# Binding a mixed surface on a SocA family protein

This site on a SocA family protein from Bacteroidota posed several chemical problems at once. It offered a strand edge with backbone groups available for hydrogen bonding, nonpolar side chains to be covered, and charged groups that would be costly to bury without partners. A 66-residue minibinder had to accommodate them all in a single pose.

Target sequence: MGNNHFNVDKSKAVLLYIAKQLGKVDLHKLFKILYFAEKKHLSIYGRLIVNDTYFAMKNGPVPSYIYDILKAIKGQGLVLKEVHDSFSAAFEYLDNNTIIAKEDPNMDYLSQSAISCLTESIFENKDLCFNTLSDKSHDIAWNNPRPDNSMDMYKIALAADANIEMLKYISEVEENRNLEFV

Starting binder: MKSFSELTPEQKYRRVRRKRFAEEIKAKLSSGKSVEVLFLEASDSEEDKEEKEYFENLLKKLKKKQ

Predicted complex (target, then binder):
Amino acid sequence: MGNNHFNVDKSKAVLLYIAKQLGKVDLHKLFKILYFAEKKHLSIYGRLIVNDTYFAMKNGPVPSYIYDILKAIKGQGLVLKEVHDSFSAAFEYLDNNTIIAKEDPNMDYLSQSAISCLTESIFENKDLCFNTLSDKSHDIAWNNPRPDNSMDMYKIALAADANIEMLKYISEVEENRNLEFV
Amino acid sequence: MKSFSELTPEQKYRRVRRKRFAEEIKAKLSSGKSVEVLFLEASDSEEDKEEKEYFENLLKKLKKKQ
């Protein structure tokens, strides 16, 4: 099993895909649509799409690295210059924490499995209001975070109704990812 | 500093972010890539000042090894 880790270019493509489908999207809706697509993908394929660390915040799961980058292109926080410049070229902030895509996603980063899960989540959730999206995201993983408030991938898979064989697979992948070679 | 159990969700998030970002910087530098960090409009909070100072010192130390 390969190691899973956050991929900046893939994350940009995923966010562009969602924003292009919606025309514009506020960050809360963006993050919930992404989280629900992640749950679908994890339960079916045994891995996250973007592999961010999700935090159990008041209004639901937040992809933490993505959120840091989006705050940075709004002019807040700290970021690698190359990431800042890349995402600033790709997105424009409007008022009220809403973004629009300024370029098309690089489809080379989007597998058929990712596209399927993202598209299904967009369709199911695009017209839901803030409170409905928040309540829907308050699952067992959100309610039972790690001590550092990060969400546990095994519990996300439980919340996504992954079967026992998939849960075993996810546990093994997580154990191997925590082991260093040597 | 407060014990970890006394931190707010936002403060816990900052701790995880600091560790993750430091590892990213170290990995890029050890692979021979250049690194430039932007410190964008920070608040005057002690947490933002501590974070900026931490990364400024880390960058100075790691680039000195080159």
């Amino acid at each position: 099993m390969g190691n899973n880790h956050f991929n900046v270019d893939k994350s940009k493509a995923v966010l562009l895909y969602i924003a292009k489908q919606l025309g514009k999207v506020d960050l809360h809706k963006l993050f919930k649509i992404l989280y629900f697509a992640e749950k679908k993908h994890l339960s079916i394929y045994g891995r996250l799409i973007v592999n961010d660390t999700y935090f159990a915040m008041k209004n639901g799961p937040v992809p933490s690295y993505i959120y840091d980058i989006l705050k940075a292109i709004k002019g807040q926080g700290l970021v690698l210059k190359e990431v800042h410049d890349s995402f600033s070229a790709a997105f424009e902030y409007l008022d009220n924490n809403t973004i629009i895509a300024k370029e098309d996603p690089n489809m080379d980063y989007l597998s058929q499995s990712a596209i399927s899960c993202l598209t299904e989540s967009i369709f199911e959730n695009k017209d839901l209001c803030f409170n409905t999206l928040s309540d829907k995201s308050h699952d067992i993983a959100w309610n039972n975070p790690r001590p550092d408030n990060s969400m546990d991938m095994y519990k996300i898979a439980l919340a996504a109704d992954a079967n026992i064989e998939m849960l075993k697979y996810i546990s093994e992948v997580e154990e191997n990812r925590n082991l260093e070679f040597v | 500093m407060k014990s970890f159990s006394e931190l707010t969700p936002e403060q816990k998030y900052r701790r995880v972010r600091r560790k993750r970002f430091a590892e990213e910087i170290k990995a890029k530098l050890s692979s021979g890539k250049s690194v430039e960090v932007l410190f964008l409009e920070a608040s005057d909070s002690e947490e933002d000042k501590e974070e900026k100072e931490y990364f400024e010192n880390l960058l100075k130390k790691l680039k000195k090894k080159q």

Every structure and effect described here came from computational prediction, not from experiment.

The binder's first helix lay across the target's Phe55, Ser64, Tyr65 and Asp68, while its strand paired with the target's backbone around Val79. Each variant was compared with the parent, the best design up to that point.

## Variant 1

V16L + E24R + F39Y was predicted to be damaging, and the parent stayed. In the first helix, binder Glu24 had hydrogen bonded to and packed against target Tyr65; arginine reached for the backbone of target Phe6 instead. Binder Leu16 kept target Phe55 but lost Asp148, and the binder's Arg20 lost its salt bridge to target Asp52. Strand position 39 hardly met the target with either ring. Giving up Tyr65 was one plausible cost.

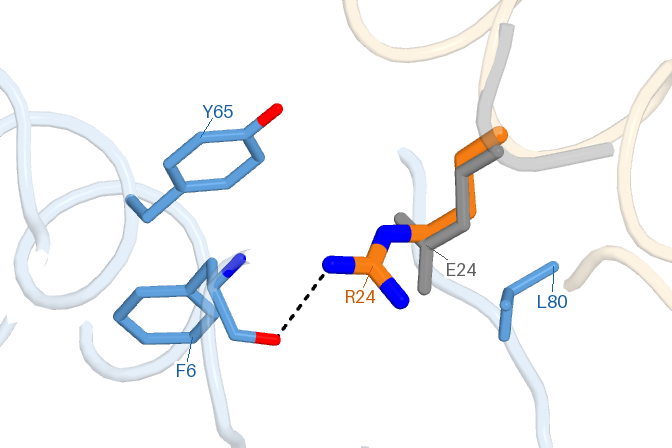
E24R near target Phe6, Tyr65 and Leu80, with the old side chain gray, the new one orange and target residues blue. These views use one predicted model apiece and draw its polar contacts as dashes; the discussion ignores those that don't recur across predictions.

## Variant 2

F21K + I25K + E41W was predicted to be severely damaging, leaving no reliable pose. Binder Phe21, in the first helix, had covered target Leu78, Val79 and Leu80, with binder Ile25 at the fringe. Two lysines beside that nonpolar patch would probably be costly to strip of water, although the bulky tryptophan in the loop after the strand may also have contributed.

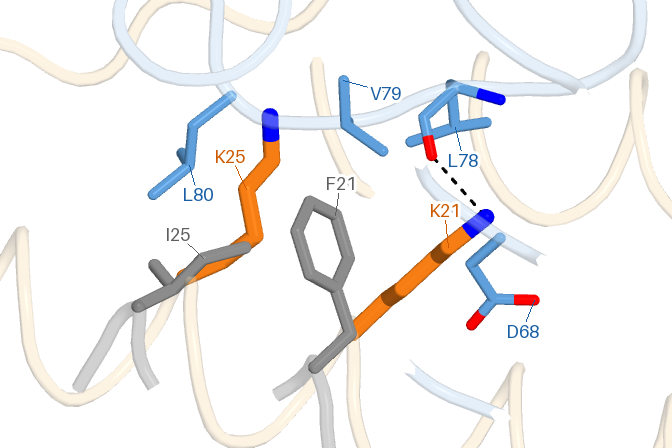
F21K + I25K with target Asp68, Leu78, Val79 and Leu80.

## Variant 3

For E24V + I25Q, the prediction was heavily damaging, and the binder could not be placed with confidence. Valine cannot make the hydrogen bond from binder Glu24 to target Tyr65. Binder Ile25 had only grazed target Leu80, but a polar replacement might have disturbed the binder's own packing.

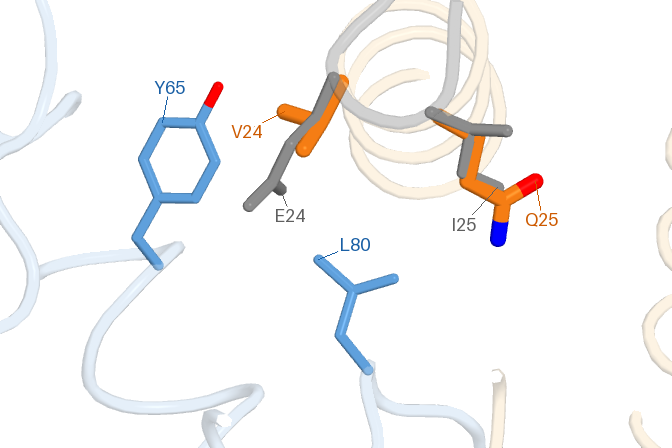
E24V + I25Q with target Tyr65 and Leu80.

## Variant 4

E24P + V37I was predicted to be very damaging, with no dependable complex. Proline removed the carboxylate that had met target Tyr65 and, lacking a backbone NH, could have distorted the first helix. Binder Val37, on the strand, had only brushed target residues 78 to 80, so its enlargement seemed the lesser suspect.

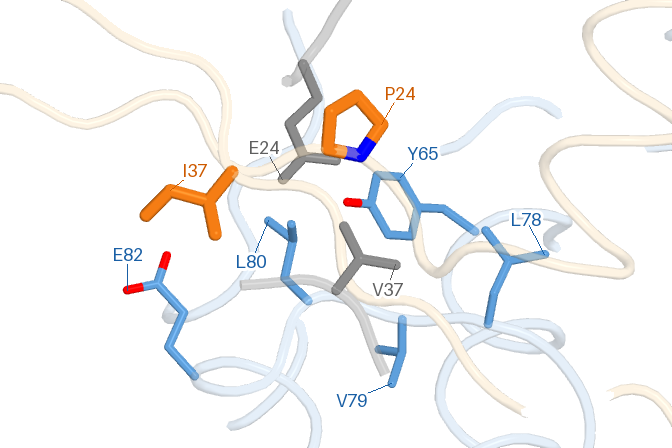
V37I + E24P laid onto the parent's pose, with target Tyr65, Leu78, Val79, Leu80 and Glu82.

## Variant 5

Y13F + E41A was predicted to be tolerated, with no real change, so the parent was kept. Binder Tyr13, in the first helix, had hydrogen bonded to target Asp68 and the Ser64 backbone. Phenylalanine lost both bonds but still packed on target Phe55 and Ser64, adding Tyr67 and Asp68. Binder Ala41 traded a backbone bond to target Gly75 for packing on Gln76. New packing may have offset the lost bonds.

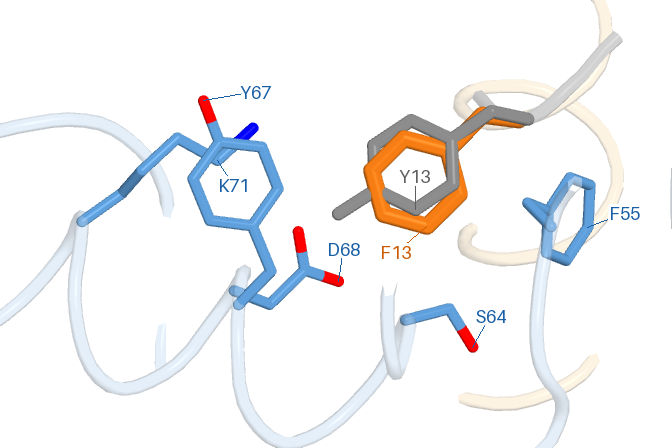
Y13F among target Phe55, Ser64, Tyr67, Asp68 and Lys71.

## Variant 6

E10A + E41Y + F55L came out as damaging in the prediction. Binder Tyr41 packed on target Gly77 and Leu78 but gave up the backbone bond to Gly75. Leu55, in the binder's second helix, still reached target Leu78, while position 10 lost only a marginal contact. The binder's Arg17 and Arg20 lost their salt bridges to target Asp68 and Asp52, respectively, suggesting that the disturbance had spread along the interface.

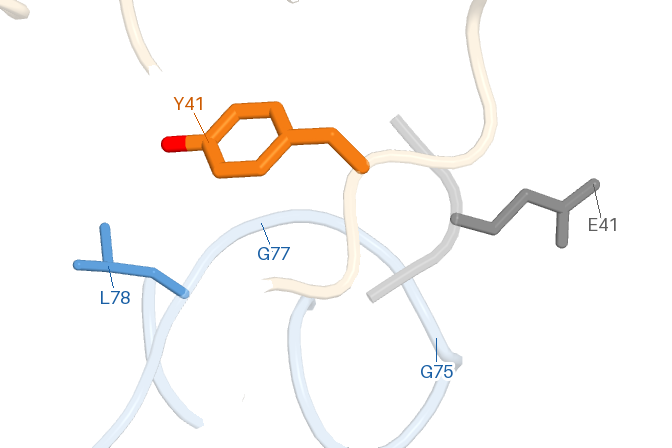
E41Y beside target Gly75, Gly77 and Leu78.

## Variant 7

F4V + F21Y + E36G was predicted to be strongly damaging, and no trustworthy pose emerged. Binder Phe4 had rested on the target's Pro147 and Asp148 loop, and binder Glu36 had paired backbones with target Lys81. Glycine could have loosened that approach to the strand, while Tyr21 may have forced a hydroxyl against the target's nonpolar patch.

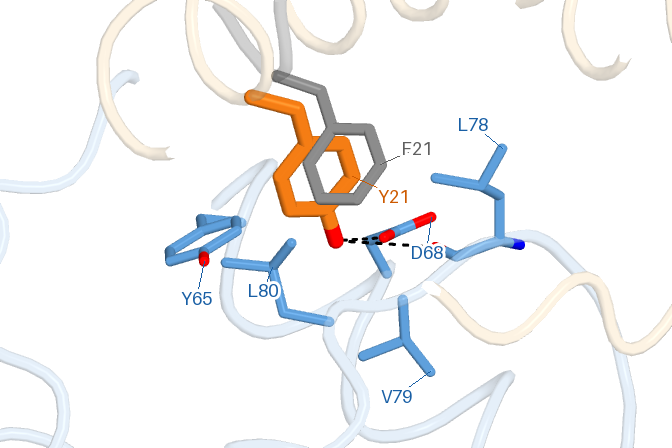
F21Y with target Tyr65, Asp68, Leu78, Val79 and Leu80.

## Variant 8

F4L + R17K + F21E was predicted to be badly damaging, with the binder's placement left uncertain. Glutamate put a charge where binder Phe21 had covered target Leu78, Val79 and Leu80, the likeliest problem. Lysine preserved the charge with which binder Arg17 had engaged target Asp68, though not its shape, and Leu4 kept the binder's N-terminal loop nonpolar.

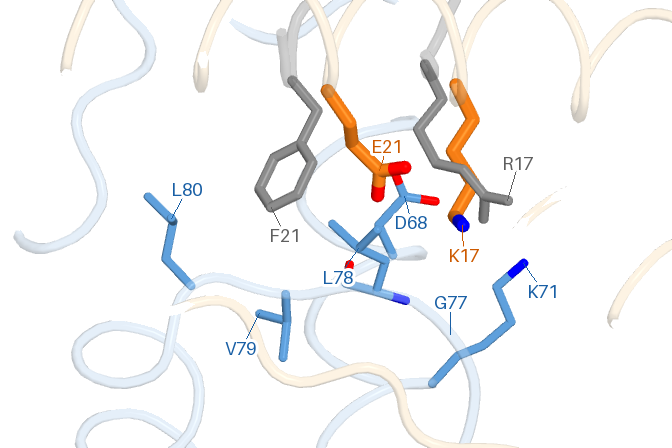
F21E + R17K with target Asp68, Lys71, Gly77, Leu78, Val79 and Leu80.

## Variant 9

The pair L40V + E41L was predicted to be damaging. On the strand, binder Leu40 had packed against target Ala72, Gly75 and Gln76. Valine kept the backbone bond to target Gly77 but packed only on Gly75, probably because it was too short. Binder Leu41 lost the backbone bond to Gly75, and binder Leu38 no longer packed on target Val79 or Lys81.

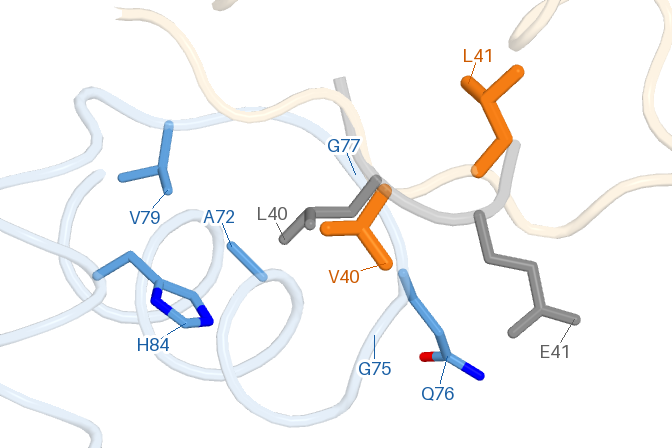
L40V + E41L with target Ala72, Gly75, Gln76, Gly77, Val79 and His84.

## Variant 10

A damaging effect was predicted for L38M + F55L. Binder Met38 kept the backbone bond to target Val79 and the packing on Lys81 and His84, but no longer packed on Val79 itself. Branched leucine may have filled that space better. Binder Leu55 still met target Leu78, yet this mutation had also appeared in variant 6 and could have shared the blame.

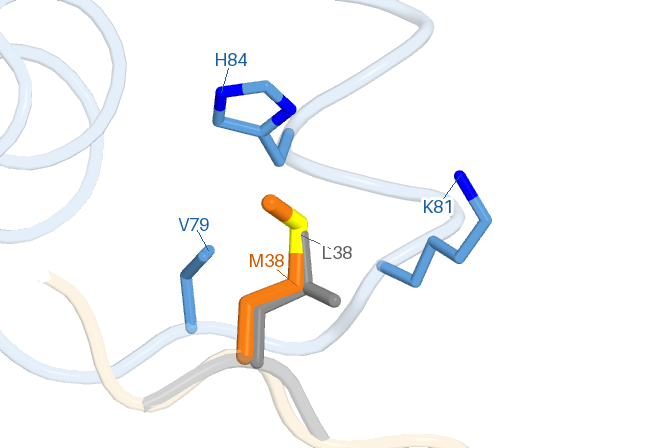
L38M against target Val79, Lys81 and His84.

## Variant 11

F4L + K12F + E41G was predicted to be tolerated, about level with the parent, which stayed. Binder Leu4 made no lasting contact. In the first helix, Phe12 gave up lysine's hydrogen bond to the target Pro147 backbone but packed on Asp148 and Asn149. Binder Gly41 preserved the bond to target Gly75, which needs no side chain. Gains and losses apparently balanced.

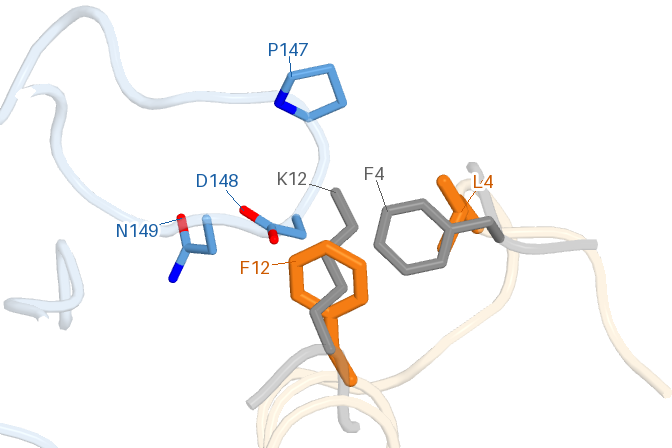
K12F + F4L beside target Pro147, Asp148 and Asn149.

## Variant 12

F4S + P9E + E41P was predicted to be tolerated but no better, and was not adopted. Binder Pro9, at the start of the first helix, had scarcely reached the target; glutamate packed on target Met57 and hydrogen bonded to the Lys58 backbone. That may have compensated for binder Ser4 leaving target Pro147 and Asp148, and for binder Pro41 losing the bond to target Gly75.

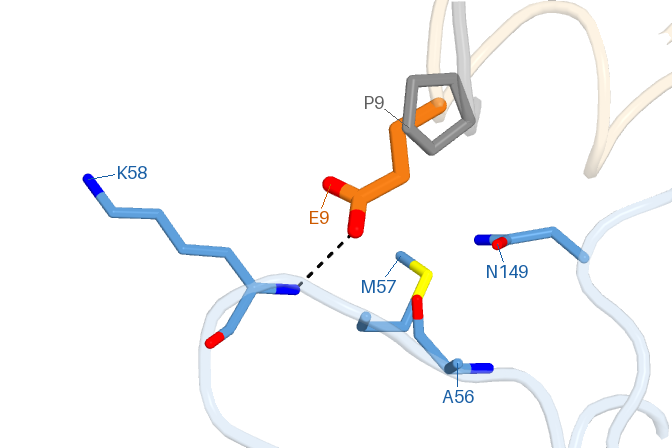
P9E near target Ala56, Met57, Lys58 and Asn149.

## Variant 13

According to the prediction, F21L + L40H + E41Q was damaging. Binder Leu21 still covered target Leu78, Val79 and Leu80, consistent with a need for nonpolar character there. Binder His40 gained a hydrogen bond to the target Ala72 backbone but lost the backbone bond to Gly77, and binder Gln41 lost the one to Gly75. With binder Leu38 also coming off target Val79, weaker strand pairing was a reasonable explanation.

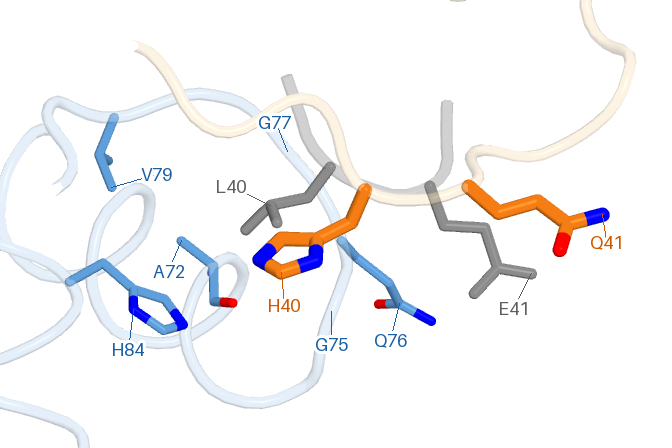
L40H + E41Q with target Ala72, Gly75, Gln76, Gly77, Val79 and His84.

## Variant 14

P9E + R18K was predicted to be advantageous and became the parent. Binder Glu9 again packed on target Met57, whereas position 18 made no steady contact with either side chain. Binder Tyr13 and Glu41 gained packing on target Asp68 and Gln76, respectively, although binder Arg20 lost its salt bridge to target Asp52. Glu9 was the likelier contributor, but was not tested alone.

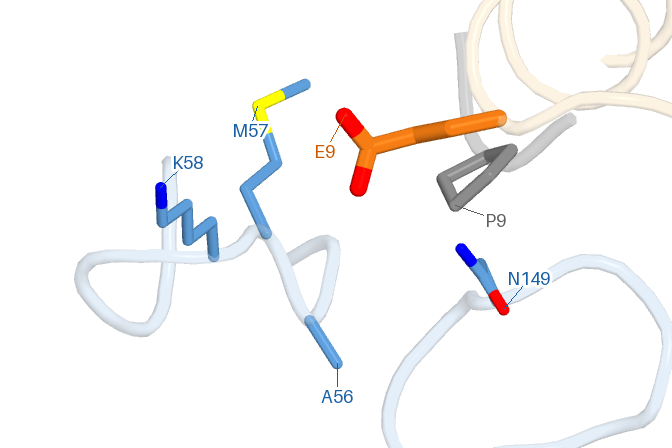
P9E with target Ala56, Met57, Lys58 and Asn149.

## Variant 15

E36D + E41L was predicted to be damaging relative to the new parent. The shorter binder Asp36 retained both the backbone bond and the packing with target Lys81. Binder Leu41 lost glutamate's packing on target Gln76 and merely skimmed Gly77. As in variant 9, leucine seemed a poor fit for this loop, though the shortening at 36 could also have mattered.

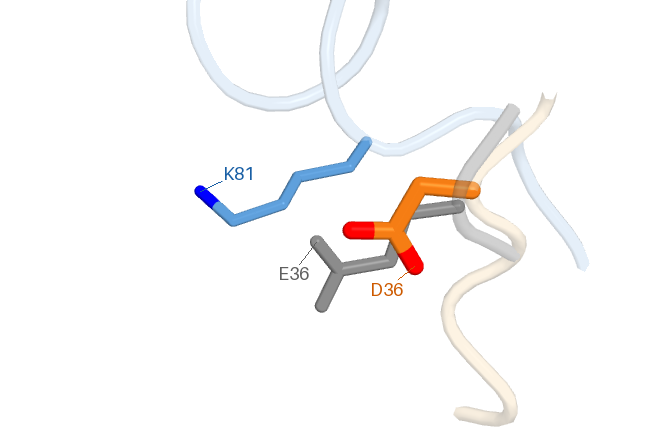
E36D beside target Lys81.

## Variant 16

Together, E9D + V16I + E36N were predicted to be damaging. Binder Asp9 left target Met57 to hydrogen bond with Asn149, and binder Phe4 came away from target Pro147 and Asp148. Binder Ile16 and Asn36 kept their predecessors' contacts, and binder Arg20 regained its bridge to target Asp52. Aspartate may have been too short to hold this end of the helix in place.

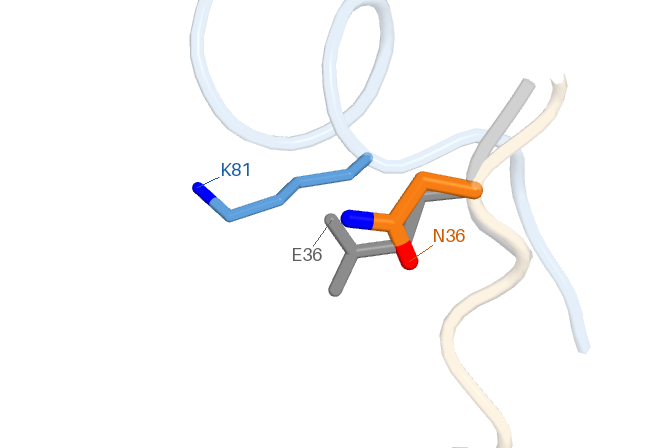
E36N beside target Lys81.

## Variant 17

F4L + E41G was predicted to be advantageous, and both mutations were carried forward. Binder Leu4 packed on target Pro147 but not Asp148. Binder Gly41 exchanged packing on target Gln76 for the backbone bond to Gly75, perhaps aided by glycine's conformational freedom. The same pair had brought no gain in variant 11, so its benefit may have depended on having Lys12 or Glu9 in the binder.

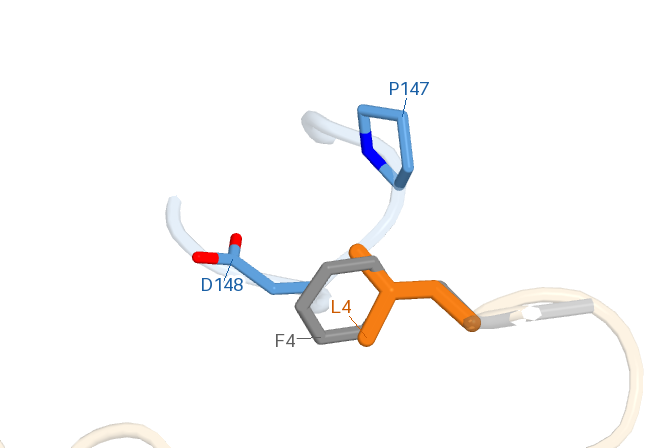
F4L beside target Pro147 and Asp148.

## Variant 18

R20L + E23K + K33E was predicted to be advantageous and replaced the parent. In the first helix, Arg20 had hydrogen bonded to target Ser64, packed on Tyr65 and formed a salt bridge with Asp68; leucine simply packed on Thr53. Binder Arg17 then gained packing on target Ser64 and Tyr65 and no longer sat close to the like-charged Lys71. Removing one arginine may have let the other settle. Binder positions 23 and 33 made no steady contacts, so any contribution from them was probably indirect.

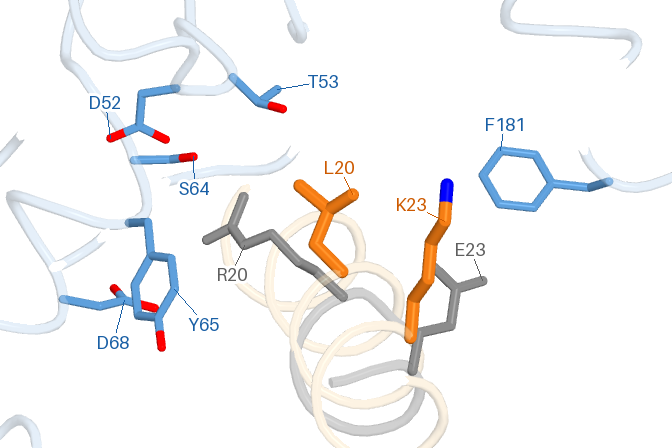
R20L + E23K with target Asp52, Thr53, Ser64, Tyr65, Asp68 and Phe181.

## The resulting design

Variant 18 was the best overall, with a confidently modelled interface and a large predicted advantage over the start. It carried F4L + P9E + R18K + R20L + E23K + K33E + E41G.

Final binder: MKSLSELTEEQKYRRVRKKLFAKEIKAKLSSGESVEVLFLGASDSEEDKEEKEYFENLLKKLKKKQ

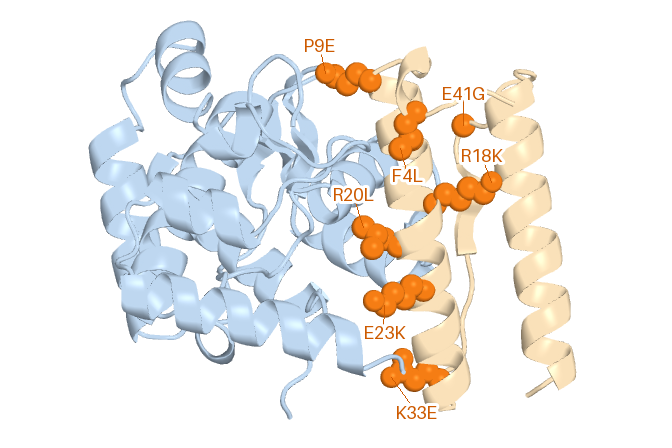
The final complex, with the target pale blue, the binder pale orange and side chains that differ from the start as orange spheres.

## What this target wants

Because mutations always came in groups, preferences at single positions remained inferences. Along the binder's first helix, the predictions favored a nonpolar residue, preferably Phe21, over target Leu78, Val79 and Leu80, and Glu24 to hydrogen bond with target Tyr65. They also favored an aromatic ring at binder position 13 against target Phe55 and Ser64, Arg17 paired with target Asp68, Glu9 reaching target Met57, and Leu20 on target Thr53.

Along the strand, they favored backbone bonds to target Gly75, Gly77, Val79 and Lys81, supported by the binder's Glu36, Leu38, Leu40 and Gly41, with its Phe55 resting on target Leu78.

The predictions argued against charged or polar groups at binder positions 21 and 25, replacing Glu24, reshaping the strand's leucines, and putting large side chains at position 41, where compact replacements fared best.